Side-chain replacements in an antibody Fv modelled against a DUF397 domain-containing protein

The target was a DUF397 domain-containing protein, with the sequence: MNKNDLDPAWLEEQLARAEWQTASSGGTNCVEVAFLDSAIVAIRDSKNQHKPPHIFDDAEYDAFVDGIMRGKLRRA

The starting Fv, numbered sequentially along each chain, was: VH: EVKLVESGGGLVKPGGSLKLSCAASGFTFSDNIMSWVRQTADKRLEWVASIFDKGFKSYSGSVKGRFTISRDIARNILYLQMSSLRSEDTAMYYCARRRIIRAHEVHWGQGTLVTVSS VL: DVVVTQTPLSLPVSLGDQASISCRSSEVPTSWLRDKFYEWYLQKPGQSPKLLIYKLSNRVPGVPDRFSGSGSGTDFTLKISRVEAEDLGVYYCFDLSPSSRKFGGGTKLEIK

A model of the two together, with the target as the first chain:
Amino acid sequence: MNKNDLDPAWLEEQLARAEWQTASSGGTNCVEVAFLDSAIVAIRDSKNQHKPPHIFDDAEYDAFVDGIMRGKLRRA
Amino acid sequence: EVKLVESGGGLVKPGGSLKLSCAASGFTFSDNIMSWVRQTADKRLEWVASIFDKGFKSYSGSVKGRFTISRDIARNILYLQMSSLRSEDTAMYYCARRRIIRAHEVHWGQGTLVTVSS
Amino acid sequence: DVVVTQTPLSLPVSLGDQASISCRSSEVPTSWLRDKFYEWYLQKPGQSPKLLIYKLSNRVPGVPDRFSGSGSGTDFTLKISRVEAEDLGVYYCFDLSPSSRKFGGGTKLEIK
């Protein structure tokens, strides 16, 4: 799938209805994730919602999460 | 091969109703946004309505409340139910397809003529 | 309501000329996708419109590289660097954004 060639009208409608999730509780600066249709995952900065979110497919997101669960991507 | 064939156009008096059909082949509605776009005699183009892959519907202000876009997924047919027709609704009505994943895959049918006249 | 103004309405050219067509949307887009909603279509006589440029500046596969789209904010332009006979017809810009979905009035590209 070439996610860079998504129809902009479709993406705009998806993002307008997106349910943004976070792992933090009550924070004002957090990474937010939304699971869109067609196996698309959107990630954004909760403090910069005017900027385009980053778009990934579900396989990319799953690999990211799996890596974290196995102890990768930890800060030193 | 993508094909879009509109039908159901004709002559109707103001206040009347028509239902347009668009027979689609070569793709499924689930991966596409389907639209009706009309062209008046002066060649101006006007978007009329769209139905998104999951069934969300959107209408131009000029037709909202009078027209209904719908589809039959199993038969791969897009519809436009038009009611309370006005003379300014006279146009060639095109069925159009936009592919969600490959946004450059946009196809229009040949159109069906609707004439609203007393 | 959004209005998309397209100029010129008629563009007579000689083959090999450059051609430039401009559109302006009357409202600032509220979406972060902004100008990625801008498209250009060509309608040749007896045919339905065909997409040439999508997401402001991307050519549809098969469209010659003499066609280029550009713009920012409310303004967007189609340029044809060397007009050929197959380029003649009526060009339409389109603002695909949910708040607009408006076509420009069209530009007839024709031989002098």

Every structure and every effect on binding described here was predicted by computation rather than measured.

The first variant combined heavy-chain D53N and I101L with light-chain K36G, and predicted binding was essentially unchanged. Heavy-chain Asn53 kept the hydrogen bond to target Trp10 while removing a negative charge near target Asp37. Heavy-chain Leu101 only grazed target Met1, against which isoleucine had packed, and light-chain residue 36 remained peripheral. The starting design stayed the parent.

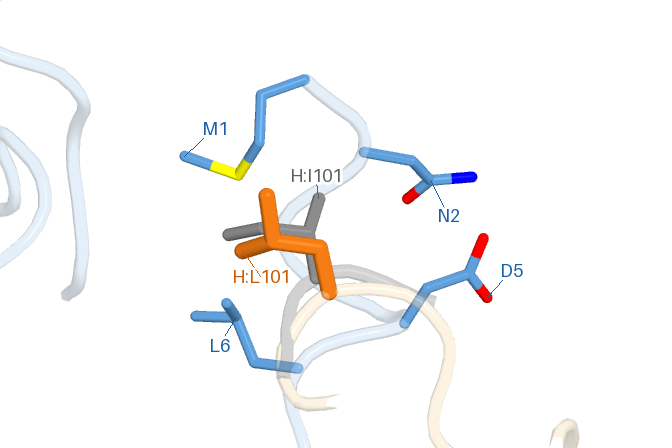
Heavy-chain I101L near target Met1, Asn2, Asp5 and Leu6, with the old side chain gray, the new one orange and target residues blue. Dashes in these pictures mark polar contacts in a single prediction; only those that persist from model to model count as bonds in the text.

Pairing heavy-chain I101L with light-chain L96R improved predicted binding, and both replacements were carried forward. Light-chain residue 96 exchanged packing on target Pro8 and Ala9 for a salt bridge to target Asp7, which already paired with heavy-chain Arg98. Since heavy-chain Leu101 again made little contact, charge pairing was the likelier explanation, although it was not tested alone.

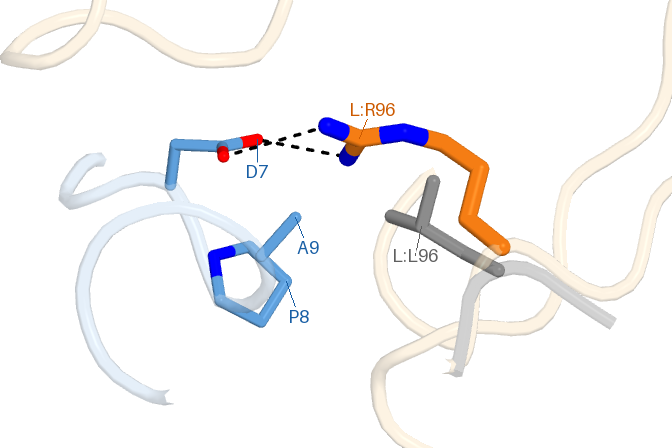
Light-chain L96R with target Asp7, Pro8 and Ala9.

A variant carrying heavy-chain I100V, L101F and A103G scored below this new parent. Valine preserved the contacts of isoleucine, and phenylalanine added packing on target Met1, Leu6 and Ser38. Glycine kept the backbone hydrogen bond to target Asp5 but lost alanine's contact with target Asp7. That loss, or a more flexible loop, may have outweighed the gain.

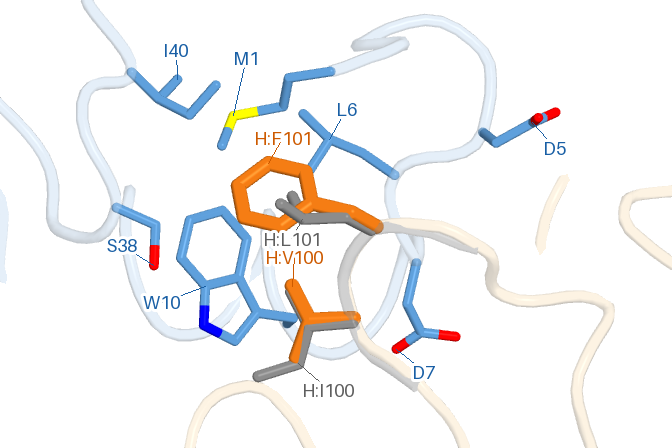
Heavy-chain I100V and L101F with target residues including Met1, Leu6, Trp10 and Ser38.

Heavy-chain I33L and L101I with light-chain F37Y were disfavored by the calculation. The tyrosine added hydrogen bonds to target Glu12 and the Pro8 backbone, but heavy-chain Leu33 lost the packing against target Trp10. Heavy-chain residue 101 stayed marginal. The new bonds may not have repaid the cost of removing water from the polar groups.

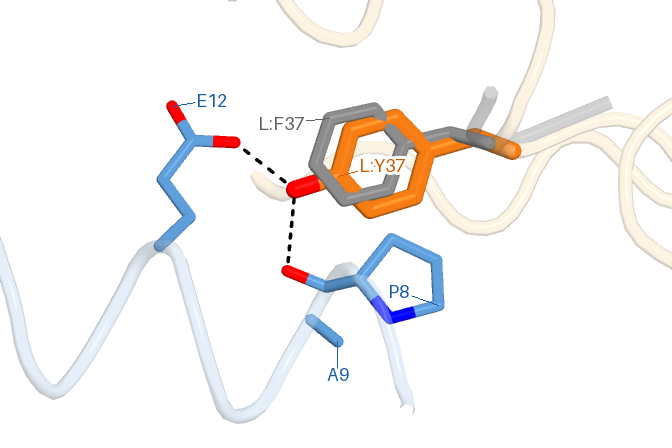
Light-chain F37Y with target Pro8, Ala9 and Glu12.

With heavy-chain I100Y and light-chain F37L, the modelled interface deteriorated. Tyrosine retained the contacts with target Asp7 and Trp10 and gained a hydrogen bond to Ser38. Leucine, however, reached only target Pro8, where the broader phenylalanine ring had also covered Ala9 and Glu12. Either replacement could have been responsible.

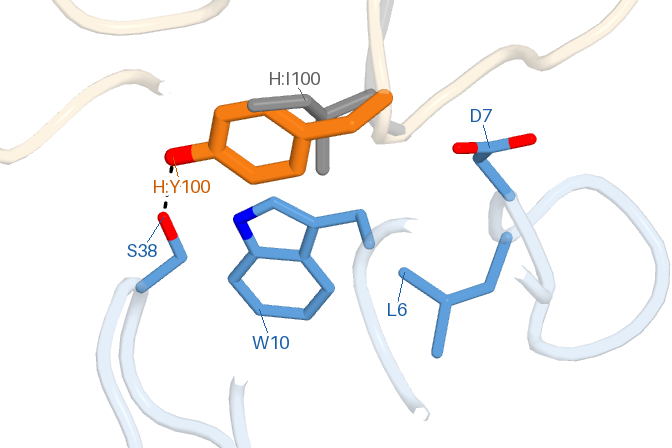
Heavy-chain I100Y with target Leu6, Asp7, Trp10 and Ser38.

Light-chain L33P and K55R left predicted binding about the same and were not retained. Proline gave up leucine's packing on target Pro8 and Glu12, suggesting that it was dispensable here. Arginine, like lysine, lay against target Pro8 and hydrogen-bonded to the Asn4 backbone.

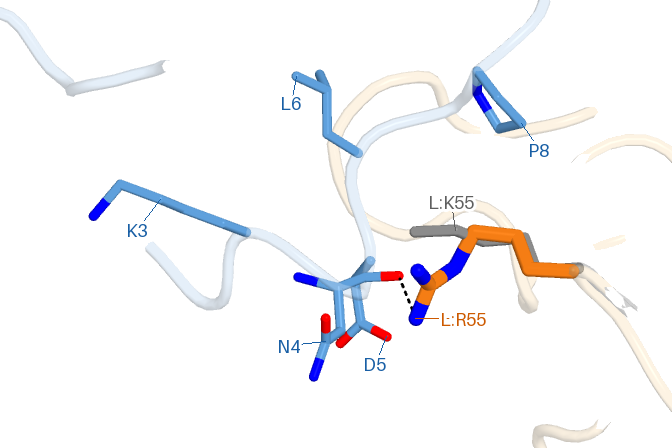
Light-chain K55R with target residues including Asn4 and Pro8.

Heavy-chain D53H and R98I with light-chain P98V scored far below the parent. The original residues had, respectively, hydrogen-bonded to target Trp10, formed a salt bridge with Asp7 and packed on Glu12. Losing the salt bridge was a plausible cause, but the complex could not be modelled reliably enough to assign new contacts.

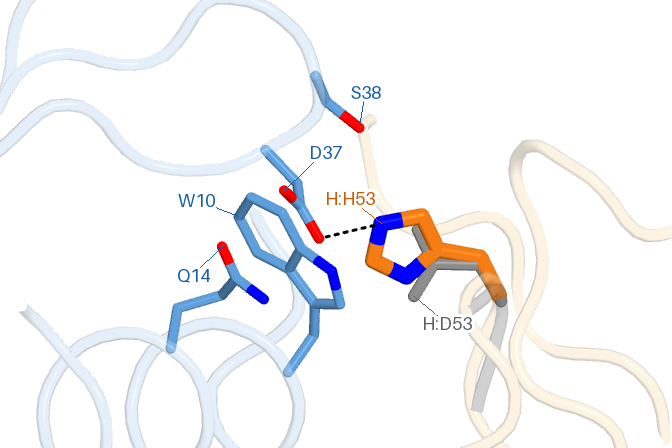
Heavy-chain D53H with target Trp10, Gln14, Asp37 and Ser38.

The combination of heavy-chain R102L and light-chain L33F scored level with the parent and was set aside. Leucine gained packing and a backbone hydrogen bond with target Asp5, while phenylalanine extended to target Leu11 and Leu15. Light-chain Tyr54 lost its hydrogen bond to the same aspartate, possibly offsetting these additions.

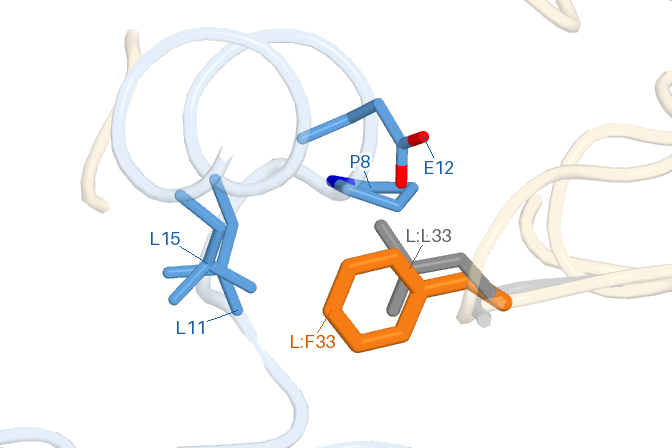
Light-chain L33F with target Pro8, Leu11, Glu12 and Leu15.

Introducing heavy-chain K54D and A103F with light-chain R96E greatly reduced predicted binding. No dependable arrangement of the complex emerged. Judging from the parent, the new carboxylates could have repelled target Asp37 and Asp7, and phenylalanine may have been too bulky where alanine had rested against the latter.

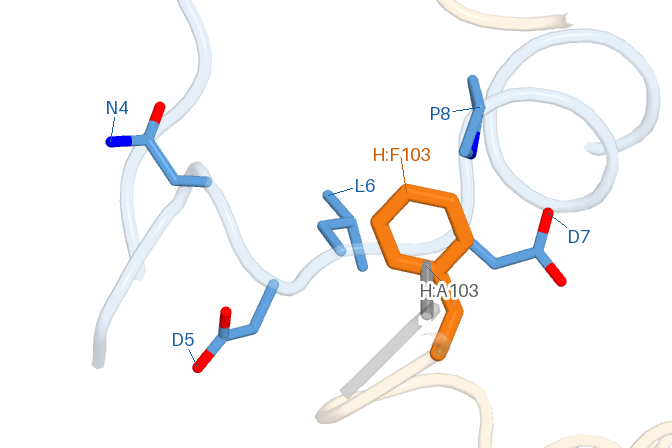
Heavy-chain A103F with target residues Asn4 to Pro8.

Light-chain K36G alone made no appreciable difference to predicted binding and was not adopted. Lysine and glycine both merely brushed target Pro8, so the side chain apparently contributed little.

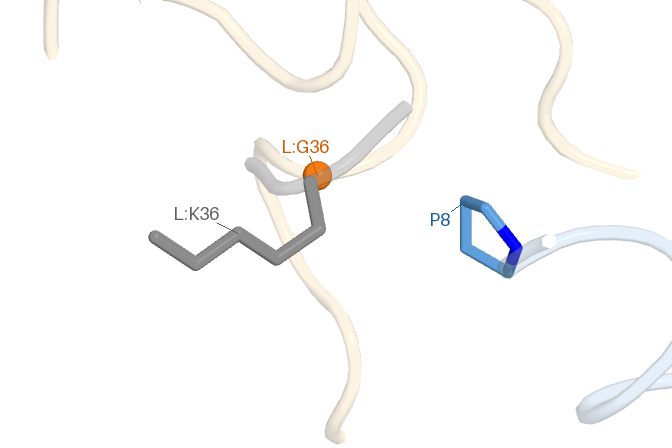
Light-chain K36G with target Pro8.

The single replacement heavy-chain F52V was favored by the calculation and gave the next parent. Phenylalanine had packed on target Trp10 and Glu13, whereas valine scarcely reached Trp10, and some neighboring packing also disappeared. In return, heavy-chain Asp53 settled against target Trp10 and hydrogen-bonded to target Gln14, and heavy-chain Asp31 bonded to target Ser38. Removing the ring seems to have let the surrounding loops sit more favorably.

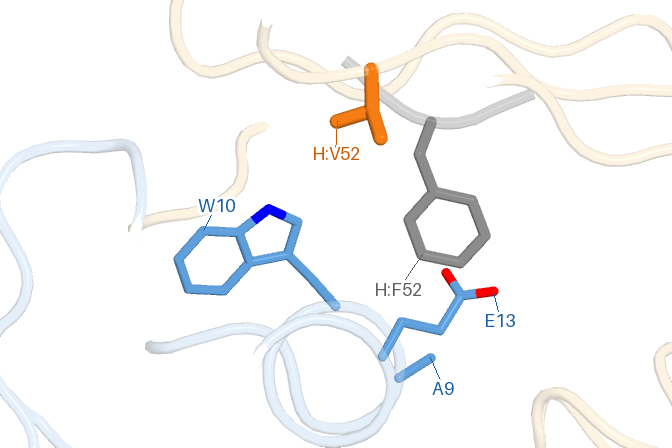
Heavy-chain F52V with target Ala9, Trp10 and Glu13.

The variant with heavy-chain A103R and light-chain F37I and R101K was predicted to bind much more weakly. The new arginine spread over target Asn4, Asp5, Asp7 and Pro8, and lysine preserved the salt bridge to target Glu13. Isoleucine, however, lost the ring's packing, heavy-chain Arg98 separated from target Asp7, and light-chain Ser31 lost its hydrogen bond to target Glu12. The added contacts evidently did not compensate.

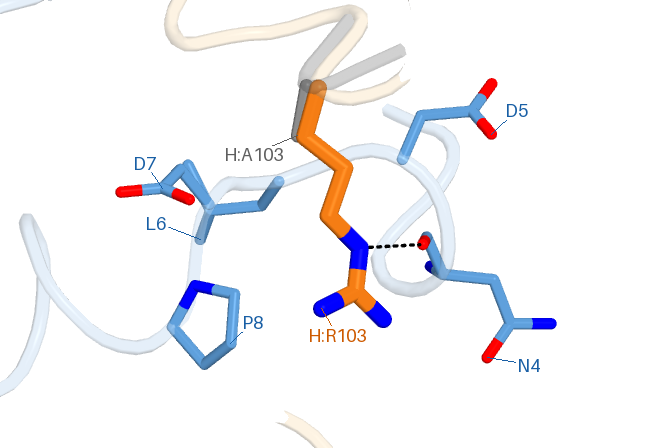
Heavy-chain A103R with target residues Asn4 to Pro8.

After heavy-chain F56M and A103V with light-chain L33F, predicted binding was roughly unchanged, and the parent stood. Methionine maintained the packing on target Arg17, valine added packing on target Asp5, and the new phenylalanine reached target Leu11. Loss of the salt bridge between heavy-chain Arg98 and target Asp7 may have cancelled these gains.

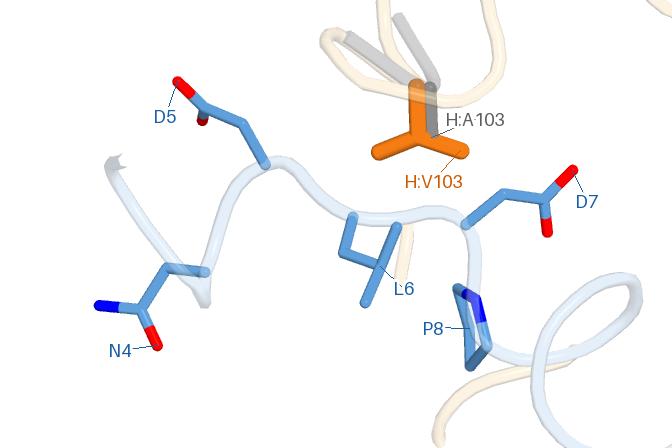
Heavy-chain A103V with target residues Asn4 to Pro8.

Heavy-chain D53R and F56L reduced predicted binding. Arginine might have seemed suited to nearby target Asp37, yet it hardly touched that residue and forfeited aspartate's hydrogen bonds to target Trp10 and Gln14 and salt bridge to Arg17. Leucine still packed on target Arg17, which pointed to heavy-chain position 53 as the likelier cause.

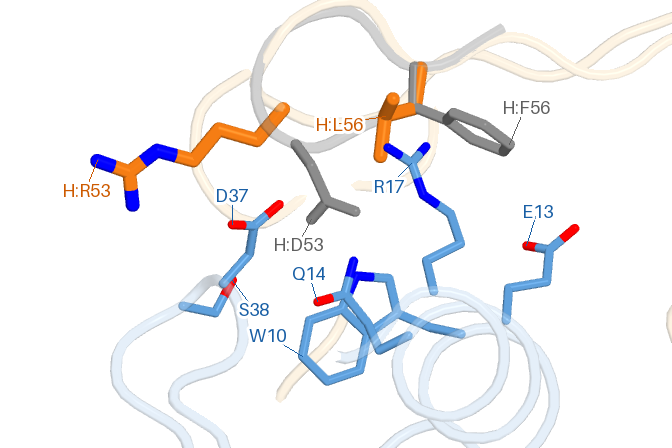
Heavy-chain D53R and F56L with target residues including Trp10, Gln14, Arg17 and Asp37.

Heavy-chain I33L with light-chain R101K scored about the same as the parent and was not kept. Heavy-chain Ile33 by now had little contact to lose, and lysine again paired with target Glu13. The salt bridge from heavy-chain Arg98 disappeared without an evident penalty.

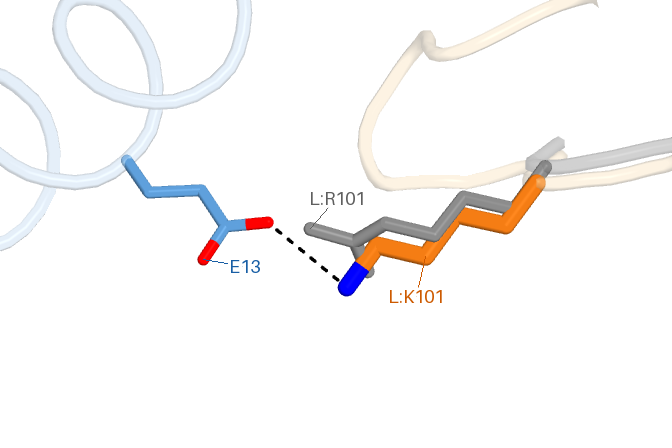
Light-chain R101K with target Glu13.

With heavy-chain I100W and light-chain P98H, the modelled interface deteriorated sharply. Tryptophan added a hydrogen bond to target Ser38, but histidine lost proline's packing on target Glu12 and Glu13, and heavy-chain Asp53 lost its bonds to target Trp10 and Gln14. The larger rings may have displaced their neighbors.

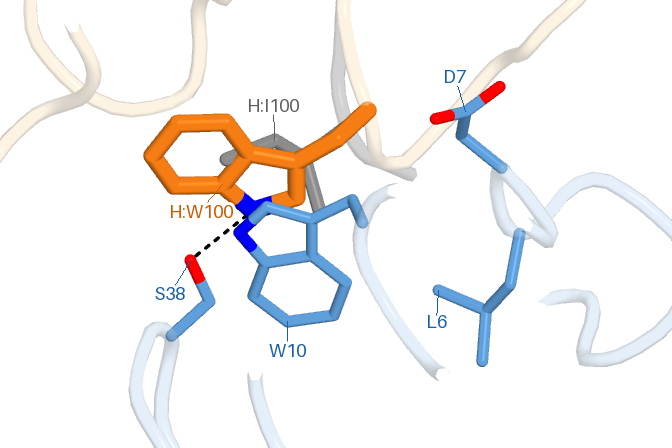
Heavy-chain I100W with target Leu6, Asp7, Trp10 and Ser38.

A variant combining heavy-chain D53N with light-chain Y54R and K55N was predicted to bind more tightly and became the parent. Heavy-chain Asn53 gave up target Gln14 and Arg17 but hydrogen-bonded to Trp10 and Ser38. It also removed the like charge beside target Asp37, which now formed a salt bridge with heavy-chain Lys54. Light-chain Arg54, a framework residue, bonded to the backbone of target Asn4 and Leu6, where tyrosine had only skimmed Asp5, and light-chain Asn55 kept the bond to target Asn4. D53N had also appeared in the neutral first variant, and no single replacement could be credited.

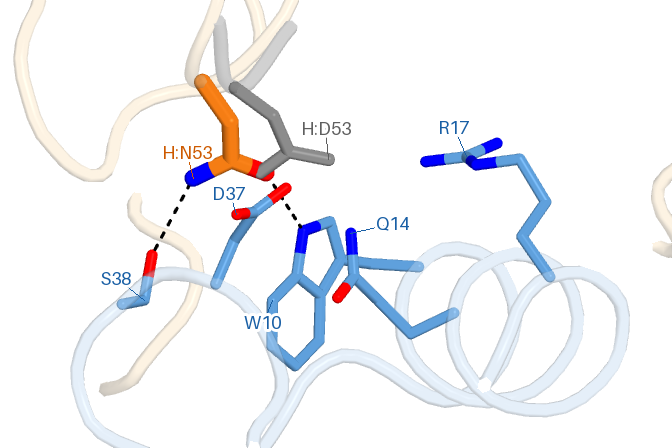
Heavy-chain D53N with target Trp10, Gln14, Arg17, Asp37 and Ser38.

Light-chain S31I, R96M and R101K together were disfavored by the calculation. Isoleucine could not reproduce serine's hydrogen bond to target Glu12, methionine exchanged the salt bridge to target Asp7 for packing on Pro8, and lysine this time failed to hold target Glu13. Losing these partners for acidic residues probably accounted for the decline.

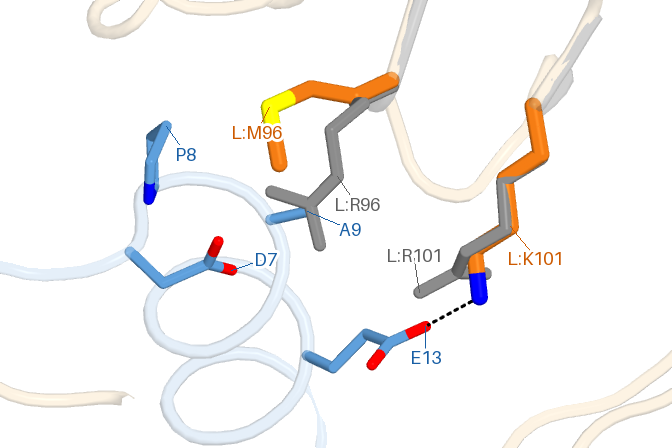
Light-chain R96M and R101K with target Asp7, Pro8, Ala9 and Glu13.

The best design therefore carried heavy-chain F52V, D53N and I101L and light-chain Y54R, K55N and L96R. It scored far above the starting design, and its interface was modelled with confidence. Its sequence was: VH: EVKLVESGGGLVKPGGSLKLSCAASGFTFSDNIMSWVRQTADKRLEWVASIVNKGFKSYSGSVKGRFTISRDIARNILYLQMSSLRSEDTAMYYCARRRILRAHEVHWGQGTLVTVSS VL: DVVVTQTPLSLPVSLGDQASISCRSSEVPTSWLRDKFYEWYLQKPGQSPKLLIRNLSNRVPGVPDRFSGSGSGTDFTLKISRVEAEDLGVYYCFDRSPSSRKFGGGTKLEIK

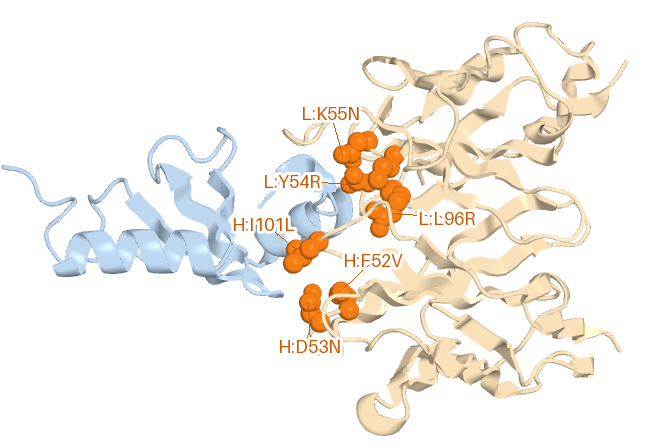
The final complex, with the target pale blue, the binder pale orange and side chains that differ from the start as orange spheres.

Overall, the predictions favored a binder that met this target's acidic residues with positive or hydrogen-bonding partners. Light-chain Arg96 and heavy-chain Arg98 served target Asp7, heavy-chain Lys54 served target Asp37, and light-chain Ser31 and Arg101 served target Glu12 and Glu13, respectively. The target backbone from Asn4 to Asp7 was held by the backbone of heavy-chain residues 100, 102 and 103 and by light-chain Arg54 and Asn55. The preferred packing placed light-chain Phe37 over target Pro8 and Ala9 and heavy-chain Ile100 on target Trp10, with a smaller side chain at heavy-chain position 52 and a compact polar one at 53.

The calculation disfavored variants that put acids opposite the target's aspartates, removed the charge of light-chain Arg96, replaced light-chain Phe37 or Pro98, or placed bulky residues at heavy-chain positions 53, 100 or 103, although all of these replacements came in combinations. Additional contact was not in itself enough to improve predicted binding.